# Mutating a minibinder against a bacterial response regulatory domain-containing protein

The target was a bacterial response regulatory domain-containing protein.

Target sequence: MKLRSILLIDDNEADNFLHKLVIRDAGCTEQVVAVNGGQEALDYLRQAEEGLHSPPDLIFLDINMPGMDGWEFLEEYKKMQVARENQIVAVMLTTSPNPDDQEKAKQIPEISRYVNKPLSQLILEEIIREFFPGRC

Starting binder: SAEELLEEFKEAFKELKEDPDSLEKKARFVRTFIAYAKAIGLKASLEKFKDAMKENFPDQIDDIEKILQ

Predicted starting complex, target first:
């Protein structure tokens, strides 16, 4: 059974374009949604709380975004009912991991994995096998 | 390297956004995409590629499709 949707949270339109292609090529989800920043992501998730659409099963979150960055997004996200009531897998994506960010991510229970950009088909398949066994 | 090809694609993407009617920039967008996709083994149907273009380049899909052929 396919995932209902995957949410990409990234201000970089080229990265979103390429990651949509990787995800759609894998055929693992009914829908891929891309938003261009942390605030847009919160608005999208609030719409799910209001019943306007299903919550995502899997989030890919970029750390380094202008305005609301990935860490600030997570501070607001963890307060949301959608985060508490759903089994949403959140994966941080970064172009330039450093030990401090990796250690910080480990201490955030909402974050399931921390991986480098670009998202590859291999990494996507590993995430699906680990967190959504028997799907896709 | 795949990293260099990615950066070339991202530059071409940005340049096409700034000048979407340019045939030269459409051609560069296609060339850099194909080079990067080949380097990383990305297989995408024409339908999925066109669908991904709808958000950023809706009016350029037909021209880009011709260049791919």
């Amino acid at each position: 059974m396919k995932l209902r949707s995957i949410l990409l949270i990234d201000d970089n339109e080229a990265d979103n374009f390429l990651h949509k292609l990787v995800i759609r090529d894998a055929g693992c989800t009914e829908q891929v949604v891309a938003v261009n920043g942390g605030q847009e992501a919160l608005d999208y998730l609030r719409q799910a709380e209001e019943g306007l659409h299903s919550p995502p099963d899997l989030i890919f979150l970029d750390i380094n975004m202008p305005g609301m960055d990935g860490w600030e997004f997570l501070e607001e996200y963890k307060k949301m009912q959608v985060a508490r009531e759903n089994q949403i897998v959140a994966v941080m994506l970064t172009t330039s991991p450093n030990p401090d960010d990796q250690e910080k991510a480990k201490q955030i229970p909402e974050i399931s994995r921390y991986v480098n950009k670009p998202l590859s088909q291999l990494i996507l398949e590993e995430i699906i096998r680990e967190f959504f066994p028997g799907r896709c | 390297s795949a990293e260099e090809l990615l950066e070339e694609f991202k530059e071409a993407f940005k340049e096409l956004k700034e000048d979407p009617d340019s045939l030269e920039k459409k051609a560069r967008f296609v060339r850099t995409f194909i080079a990067y996709a080949k380097a990383i083994g990305l297989k995408a149907s024409l339908e999925k590629f066109k669908d991904a273009m709808k958000e950023n380049f809706p009016d350029q899909i037909d021209d880009i499709e011709k260049i791919l052929q």

All structures here were computer models, and the effects on binding were predicted from them rather than measured.

## F29Y

With F29Y, the design scored far below the starting binder, which remained the reference (the best design so far). F29, in the binder's second helix, had rested against target F17, and the mutant could not be placed reliably on the target. Tyrosine adds only a hydroxyl, so the site may lack the room or hydrogen-bonding partner that this group needs.

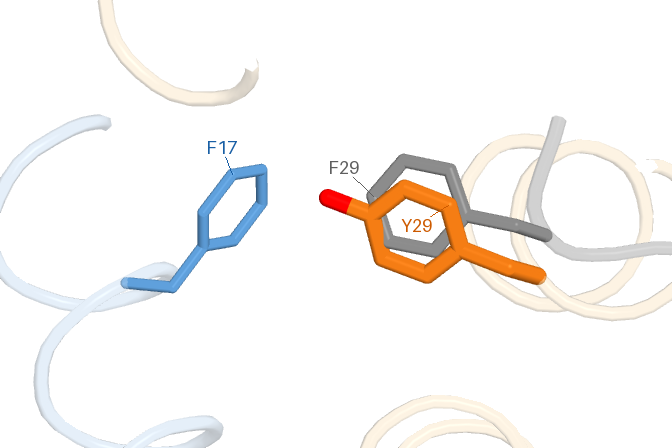
F29Y beside target F17, with the old side chain in gray, the new one in orange and the target in blue. The close-ups each come from a single predicted structure, whose polar contacts are dashed; only those that persist from model to model count as bonds in the text.

## F13K

Predicted binding was greatly reduced by F13K. In helix 1, the binder's F13 had lain across target E13, A14 and F17, whereas lysine gave no dependable complex. A positive charge might look attractive beside E13, but it probably could not replace the broad nonpolar face of the ring.

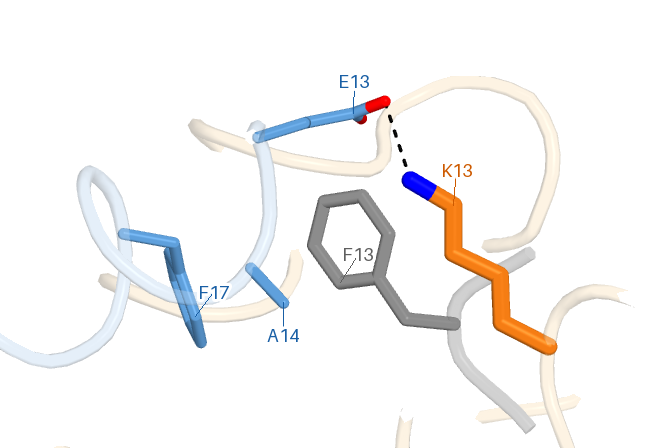
F13K with target E13, A14 and F17.

## N56K

N56K, in helix 3, was far inferior by the score. The asparagine had only grazed target E13 and F17, yet with lysine the binder's placement became uncertain. Those faint contacts do not explain so large a drop, and the nearby acid on the target was evidently not enough to make lysine suitable.

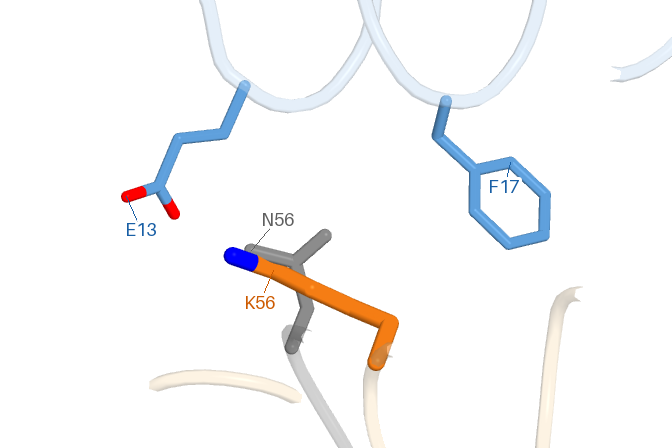
N56K near target E13 and F17.

## N56E

The modelled interface improved greatly with N56E, and this design became the reference. Glutamate packed against target F17, although it also brought a negative charge close to target E13. Binder A44 gained contact with target D25, while binder K17 lost its salt bridge to E13, and binder K48 and F49 left target R24 and F17, respectively. The new packing may have helped, but the contacts do not fully explain the gain.

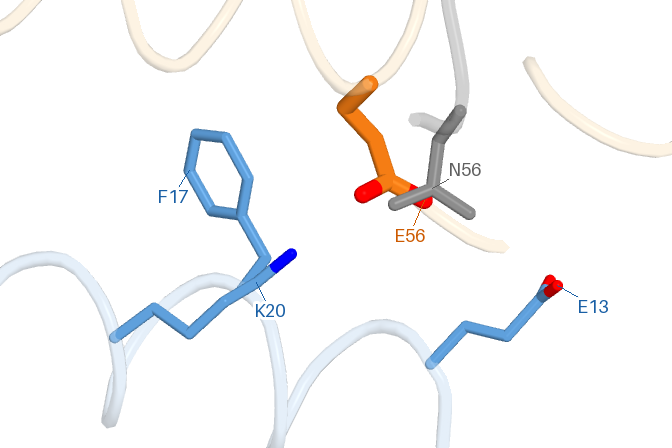
N56E with target E13, F17 and K20.

## F9I

The F9I design was predicted to bind more weakly than the new reference. From helix 1, phenylalanine had reached both target F17 and L18, but isoleucine touched only L18. Binder F33 also lost F17, although binder F49 regained it and the salt bridge from binder K17 to target E13 returned. The shorter, branched side chain apparently could not span the patch as the ring had.

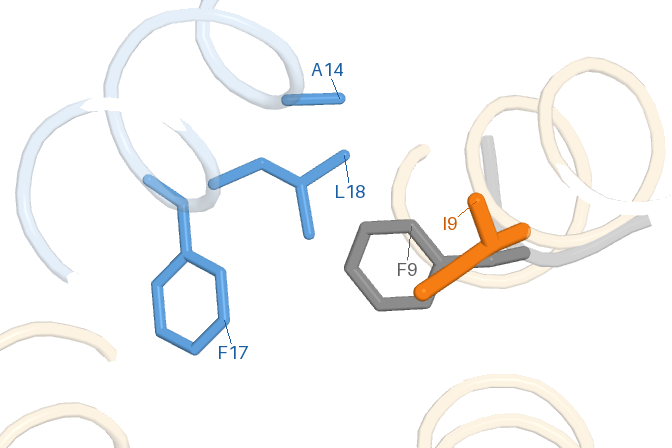
F9I facing target A14, F17 and L18.

## K10Q

K10Q scored below the reference. This helix 1 lysine had leaned on target A14 and formed a salt bridge with D15. Glutamine kept A14, added target N12 and made a hydrogen bond to D15, with some reshuffling of aromatic contacts elsewhere. A neutral hydrogen bond was probably a poorer match for the aspartate than a full positive charge.

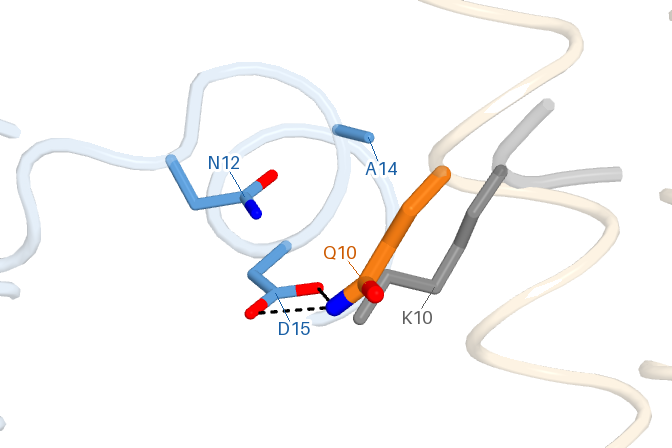
K10Q alongside target N12, A14 and D15.

## L42P

The modelled interface deteriorated sharply with L42P. Leucine, in the loop between binder helices 2 and 3, had sat against target L21 and D25, and no convincing binding mode emerged with proline. Proline has less reach, restricts the backbone and lacks an amide hydrogen, any of which could have spoiled the loop's fit.

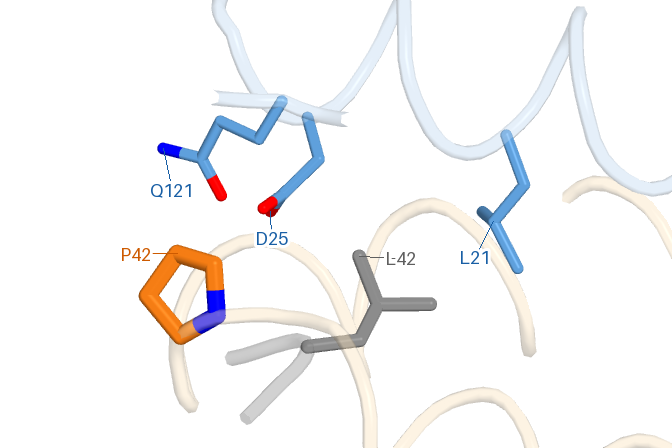
L42P superimposed on the reference's pose, with target L21, D25 and Q121.

## K43N/E56M

Together, K43N/E56M scored far below the reference. Loop residue 43 only brushed the target before and after. M56 kept the contact with target F17 and removed the like-charge pairing with E13, which regained its salt bridge to binder K17. Binder K48 engaged target R24, while binder K10 lost target A14. These mostly harmless-looking changes leave the result unexplained. Losing the acid at 56 may have mattered, but neither mutation was tested alone.

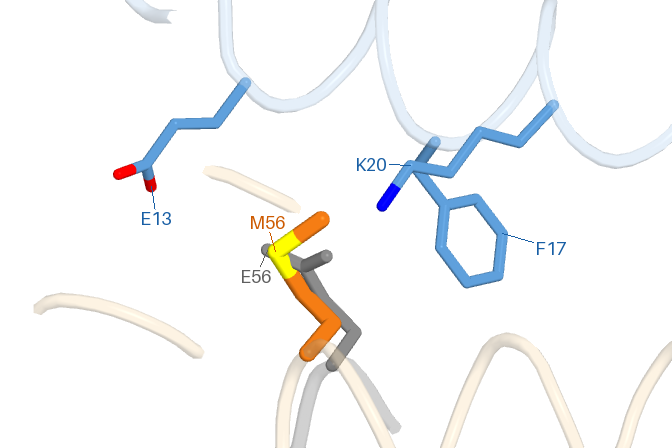
E56M with target E13, F17 and K20.

## L6A/A52F

Predicted binding fell steeply for L6A/A52F. Binder L6 in helix 1 had touched target P118, and binder A52 in helix 3 had touched target F17. The double mutant gave no trustworthy model of the complex. Lost packing at 6, crowding at 52, or both could have been responsible.

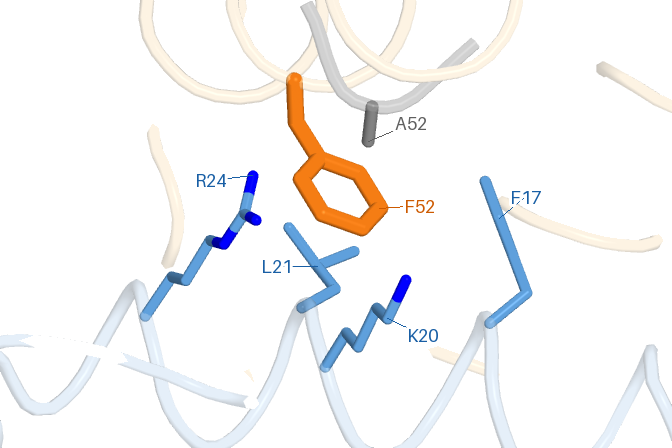
A52F among target F17, K20, L21 and R24.

## A2L

A2L was superior by the score and joined N56E in the reference. Neither residue at this position, near the start of helix 1, made steady contact with the target, and the only gain was between binder A52 and target L21. Any benefit was presumably indirect, as the contacts offer no clear cause.

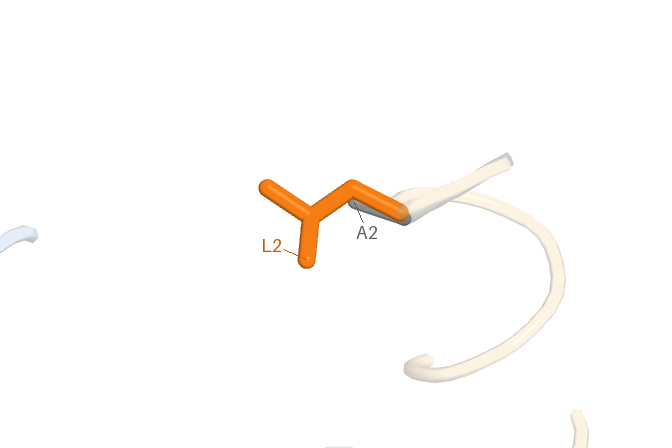
A2L on the binder, with no target residue near enough to show.

## F33L

Predicted binding improved with F33L, which was carried forward. In helix 2, phenylalanine had contacted target F17 and L21, while leucine kept only F17. Around it, binder L42 gained target L21 and Q121, and binder F49 gained L21 as binder A52 lost it. The smaller side chain may have let its neighbours settle more comfortably against the target.

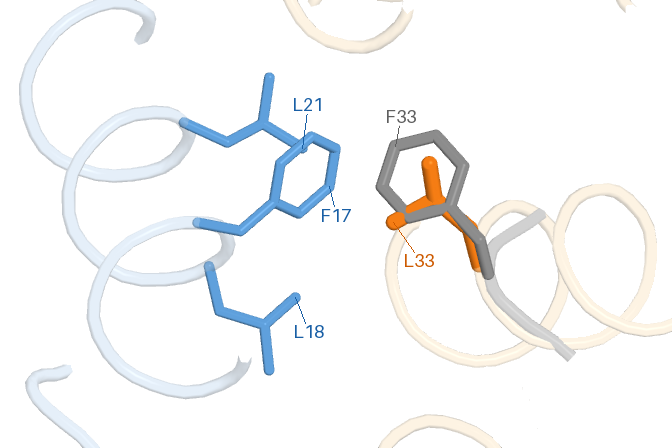
F33L opposite target F17, L18 and L21.

## A52L/E56D

The A52L/E56D design was predicted to bind more tightly and became the reference. Where alanine had reached only target F17, L52 spread over F17, K20, L21 and R24. Leucine can suit such a mixed surface because lysine and arginine have long nonpolar stems. The shorter D56 gave up F17 but stayed near target E13.

Binder K43 and L46 gained packing on target D25 and L21, respectively, and binder K48 made a backbone hydrogen bond to target R24. Meanwhile, binder F29 lost target F17, and binder L42 lost target V22 and Q121. Better filling at 52 is a plausible explanation, but the two mutations' contributions could not be separated.

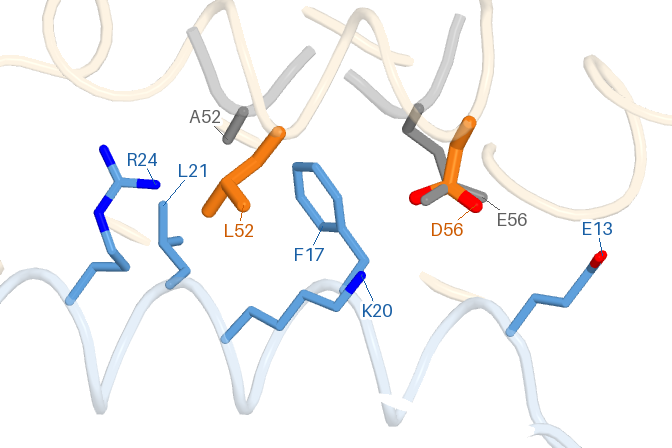
A52L/E56D with target E13, F17, K20, L21 and R24.

## F49Y

F49Y left predicted binding essentially unchanged and was not kept. Either ring at this helix 3 position lay against target L21, R24 and D25. Tyrosine added hydrogen bonds to the side chain and backbone of D25, but binder K48 and L52 lost their interactions with R24. The gains and losses may have cancelled, particularly since a hydroxyl gives up bonds to water to make new ones.

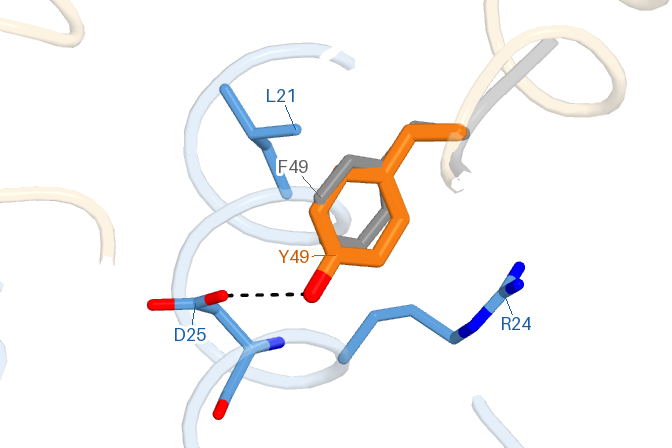
F49Y against target L21, R24 and D25.

## L52F

By the score, L52F was far inferior to the reference. Phenylalanine retained target L21 and R24 but lost F17 and K20. The recently gained contacts of binder K43, L46 and K48 also disappeared, and additions such as a salt bridge from binder E55 to target R24 did not compensate. The rigid ring was probably too bulky to sit where leucine had.

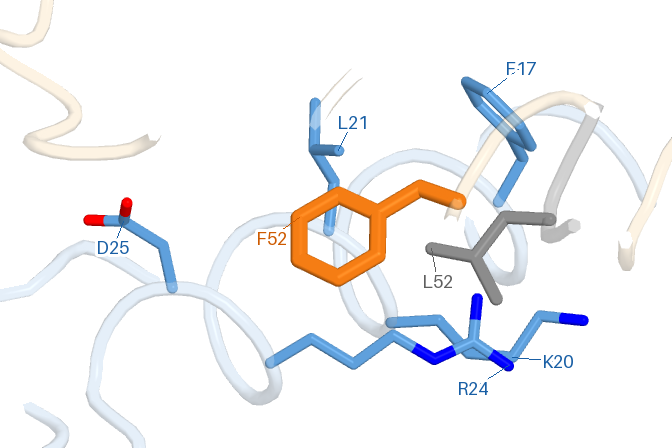
L52F with target F17, K20, L21, R24 and D25.

## L42V

Shortening the loop leucine with L42V reduced predicted binding. Valine still met target L21 and D25, but binder K43, L46 and K48 again lost contacts, while binder F29, E55 and D56 gained some. Branching next to the backbone may have altered how the loop and the start of helix 3 lay on the target. Like proline, valine was a poorer choice here than leucine.

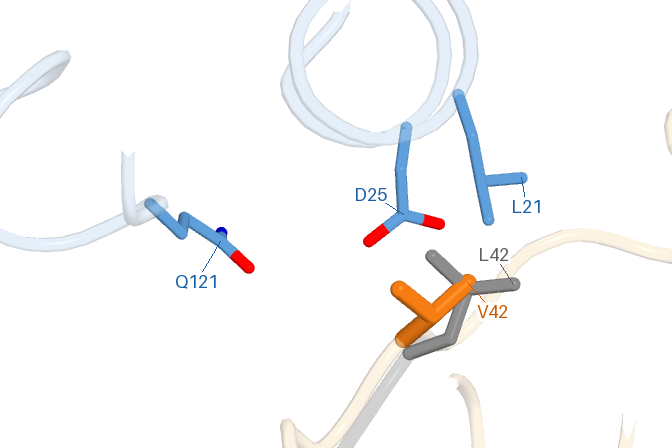
L42V near target L21, D25 and Q121.

## K10E

The charge reversal K10E was predicted to bind much more weakly. Glutamate lost both the packing on target A14 and the salt bridge to D15, and found no stable partner instead. The whole binder shifted, shedding contacts at K43, L46 and K48. Repulsion from target D15 likely added to the cost of losing the ion pair.

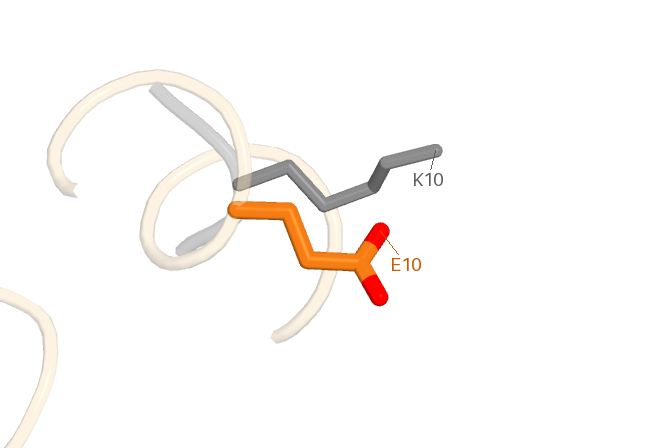
K10E with the old binder superimposed on the new pose and no target residue close enough to draw.

## L52I

L52I scored about level with the reference, so leucine stayed. Isoleucine covered the same target residues, F17, K20, L21 and R24. Binder F29 regained F17, while binder L42 and L46 lost L21. Position 52 seemed to care more about size and aliphatic character than about where the side chain branched.

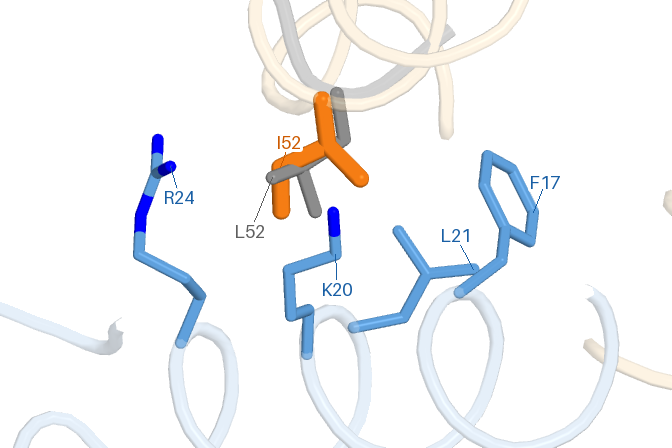
L52I among target F17, K20, L21 and R24.

## K10S

With K10S, the modelled interface deteriorated severely. Serine scarcely reached target N12, A14 and D15, and the salt bridge was gone. Farther away, binder L6 lost target P118 and binder K43 lost its hold on target D25, despite some new packing elsewhere. Taken with glutamine and glutamate, this suggested that position 10 needed both length and positive charge.

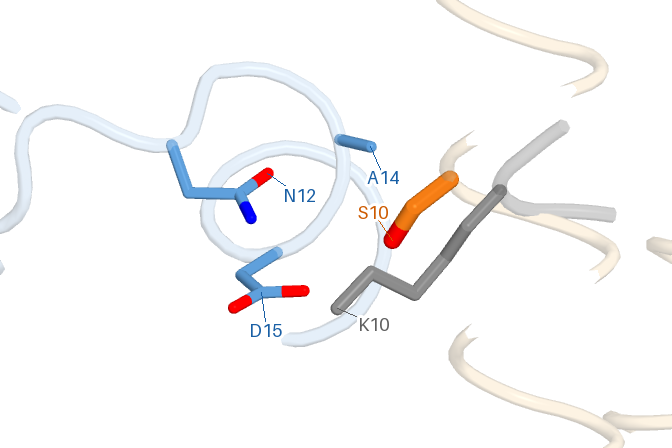
K10S alongside target N12, A14 and D15.

## The final design and what this target wants

The best design overall carried A2L/F33L/A52L/N56D, with position 56 having passed through glutamate. It scored far above the start, and its interface was modelled with confidence.

Final binder: SLEELLEEFKEAFKELKEDPDSLEKKARFVRTLIAYAKAIGLKASLEKFKDLMKEDFPDQIDDIEKILQ

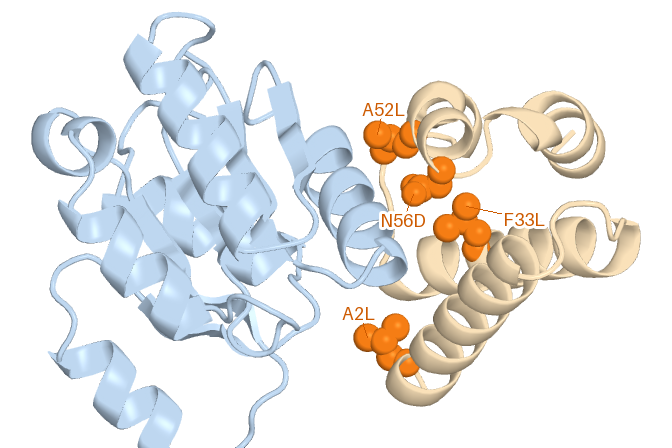
The whole final complex, with the target in pale blue, the binder in pale orange and the A2L/F33L/A52L/N56D side chains as orange spheres.

The predictions favor a binder that covers target F17, L18 and L21 with well-fitted hydrophobic side chains. In the final model, binder F9, F13, L33, L52 and M53 surrounded F17, binder F9 and Y36 covered L18, and binder L42, L46, F49 and L52 met L21. Among the residues tried, the preferences were phenylalanine at 9, 13 and 29, leucine at 33 and 42, leucine or isoleucine at 52, and phenylalanine or tyrosine at 49.

Around that patch, the predictions favor lysine at binder position 10, paired with target D15. The final model also had salt bridges from binder D51 and E55 to target R24 and K20, respectively, and backbone hydrogen bonds from binder K43 and A44 to target D25, though none of these was tested in isolation. An acid at 56 and leucine at 2 were favored for reasons the contacts left unclear.

The changes to avoid, by these predictions, are lysine at 13 or 56, loss of the positive charge at 10, isoleucine at 9, tyrosine at 29, proline or valine at 42, and phenylalanine at 52.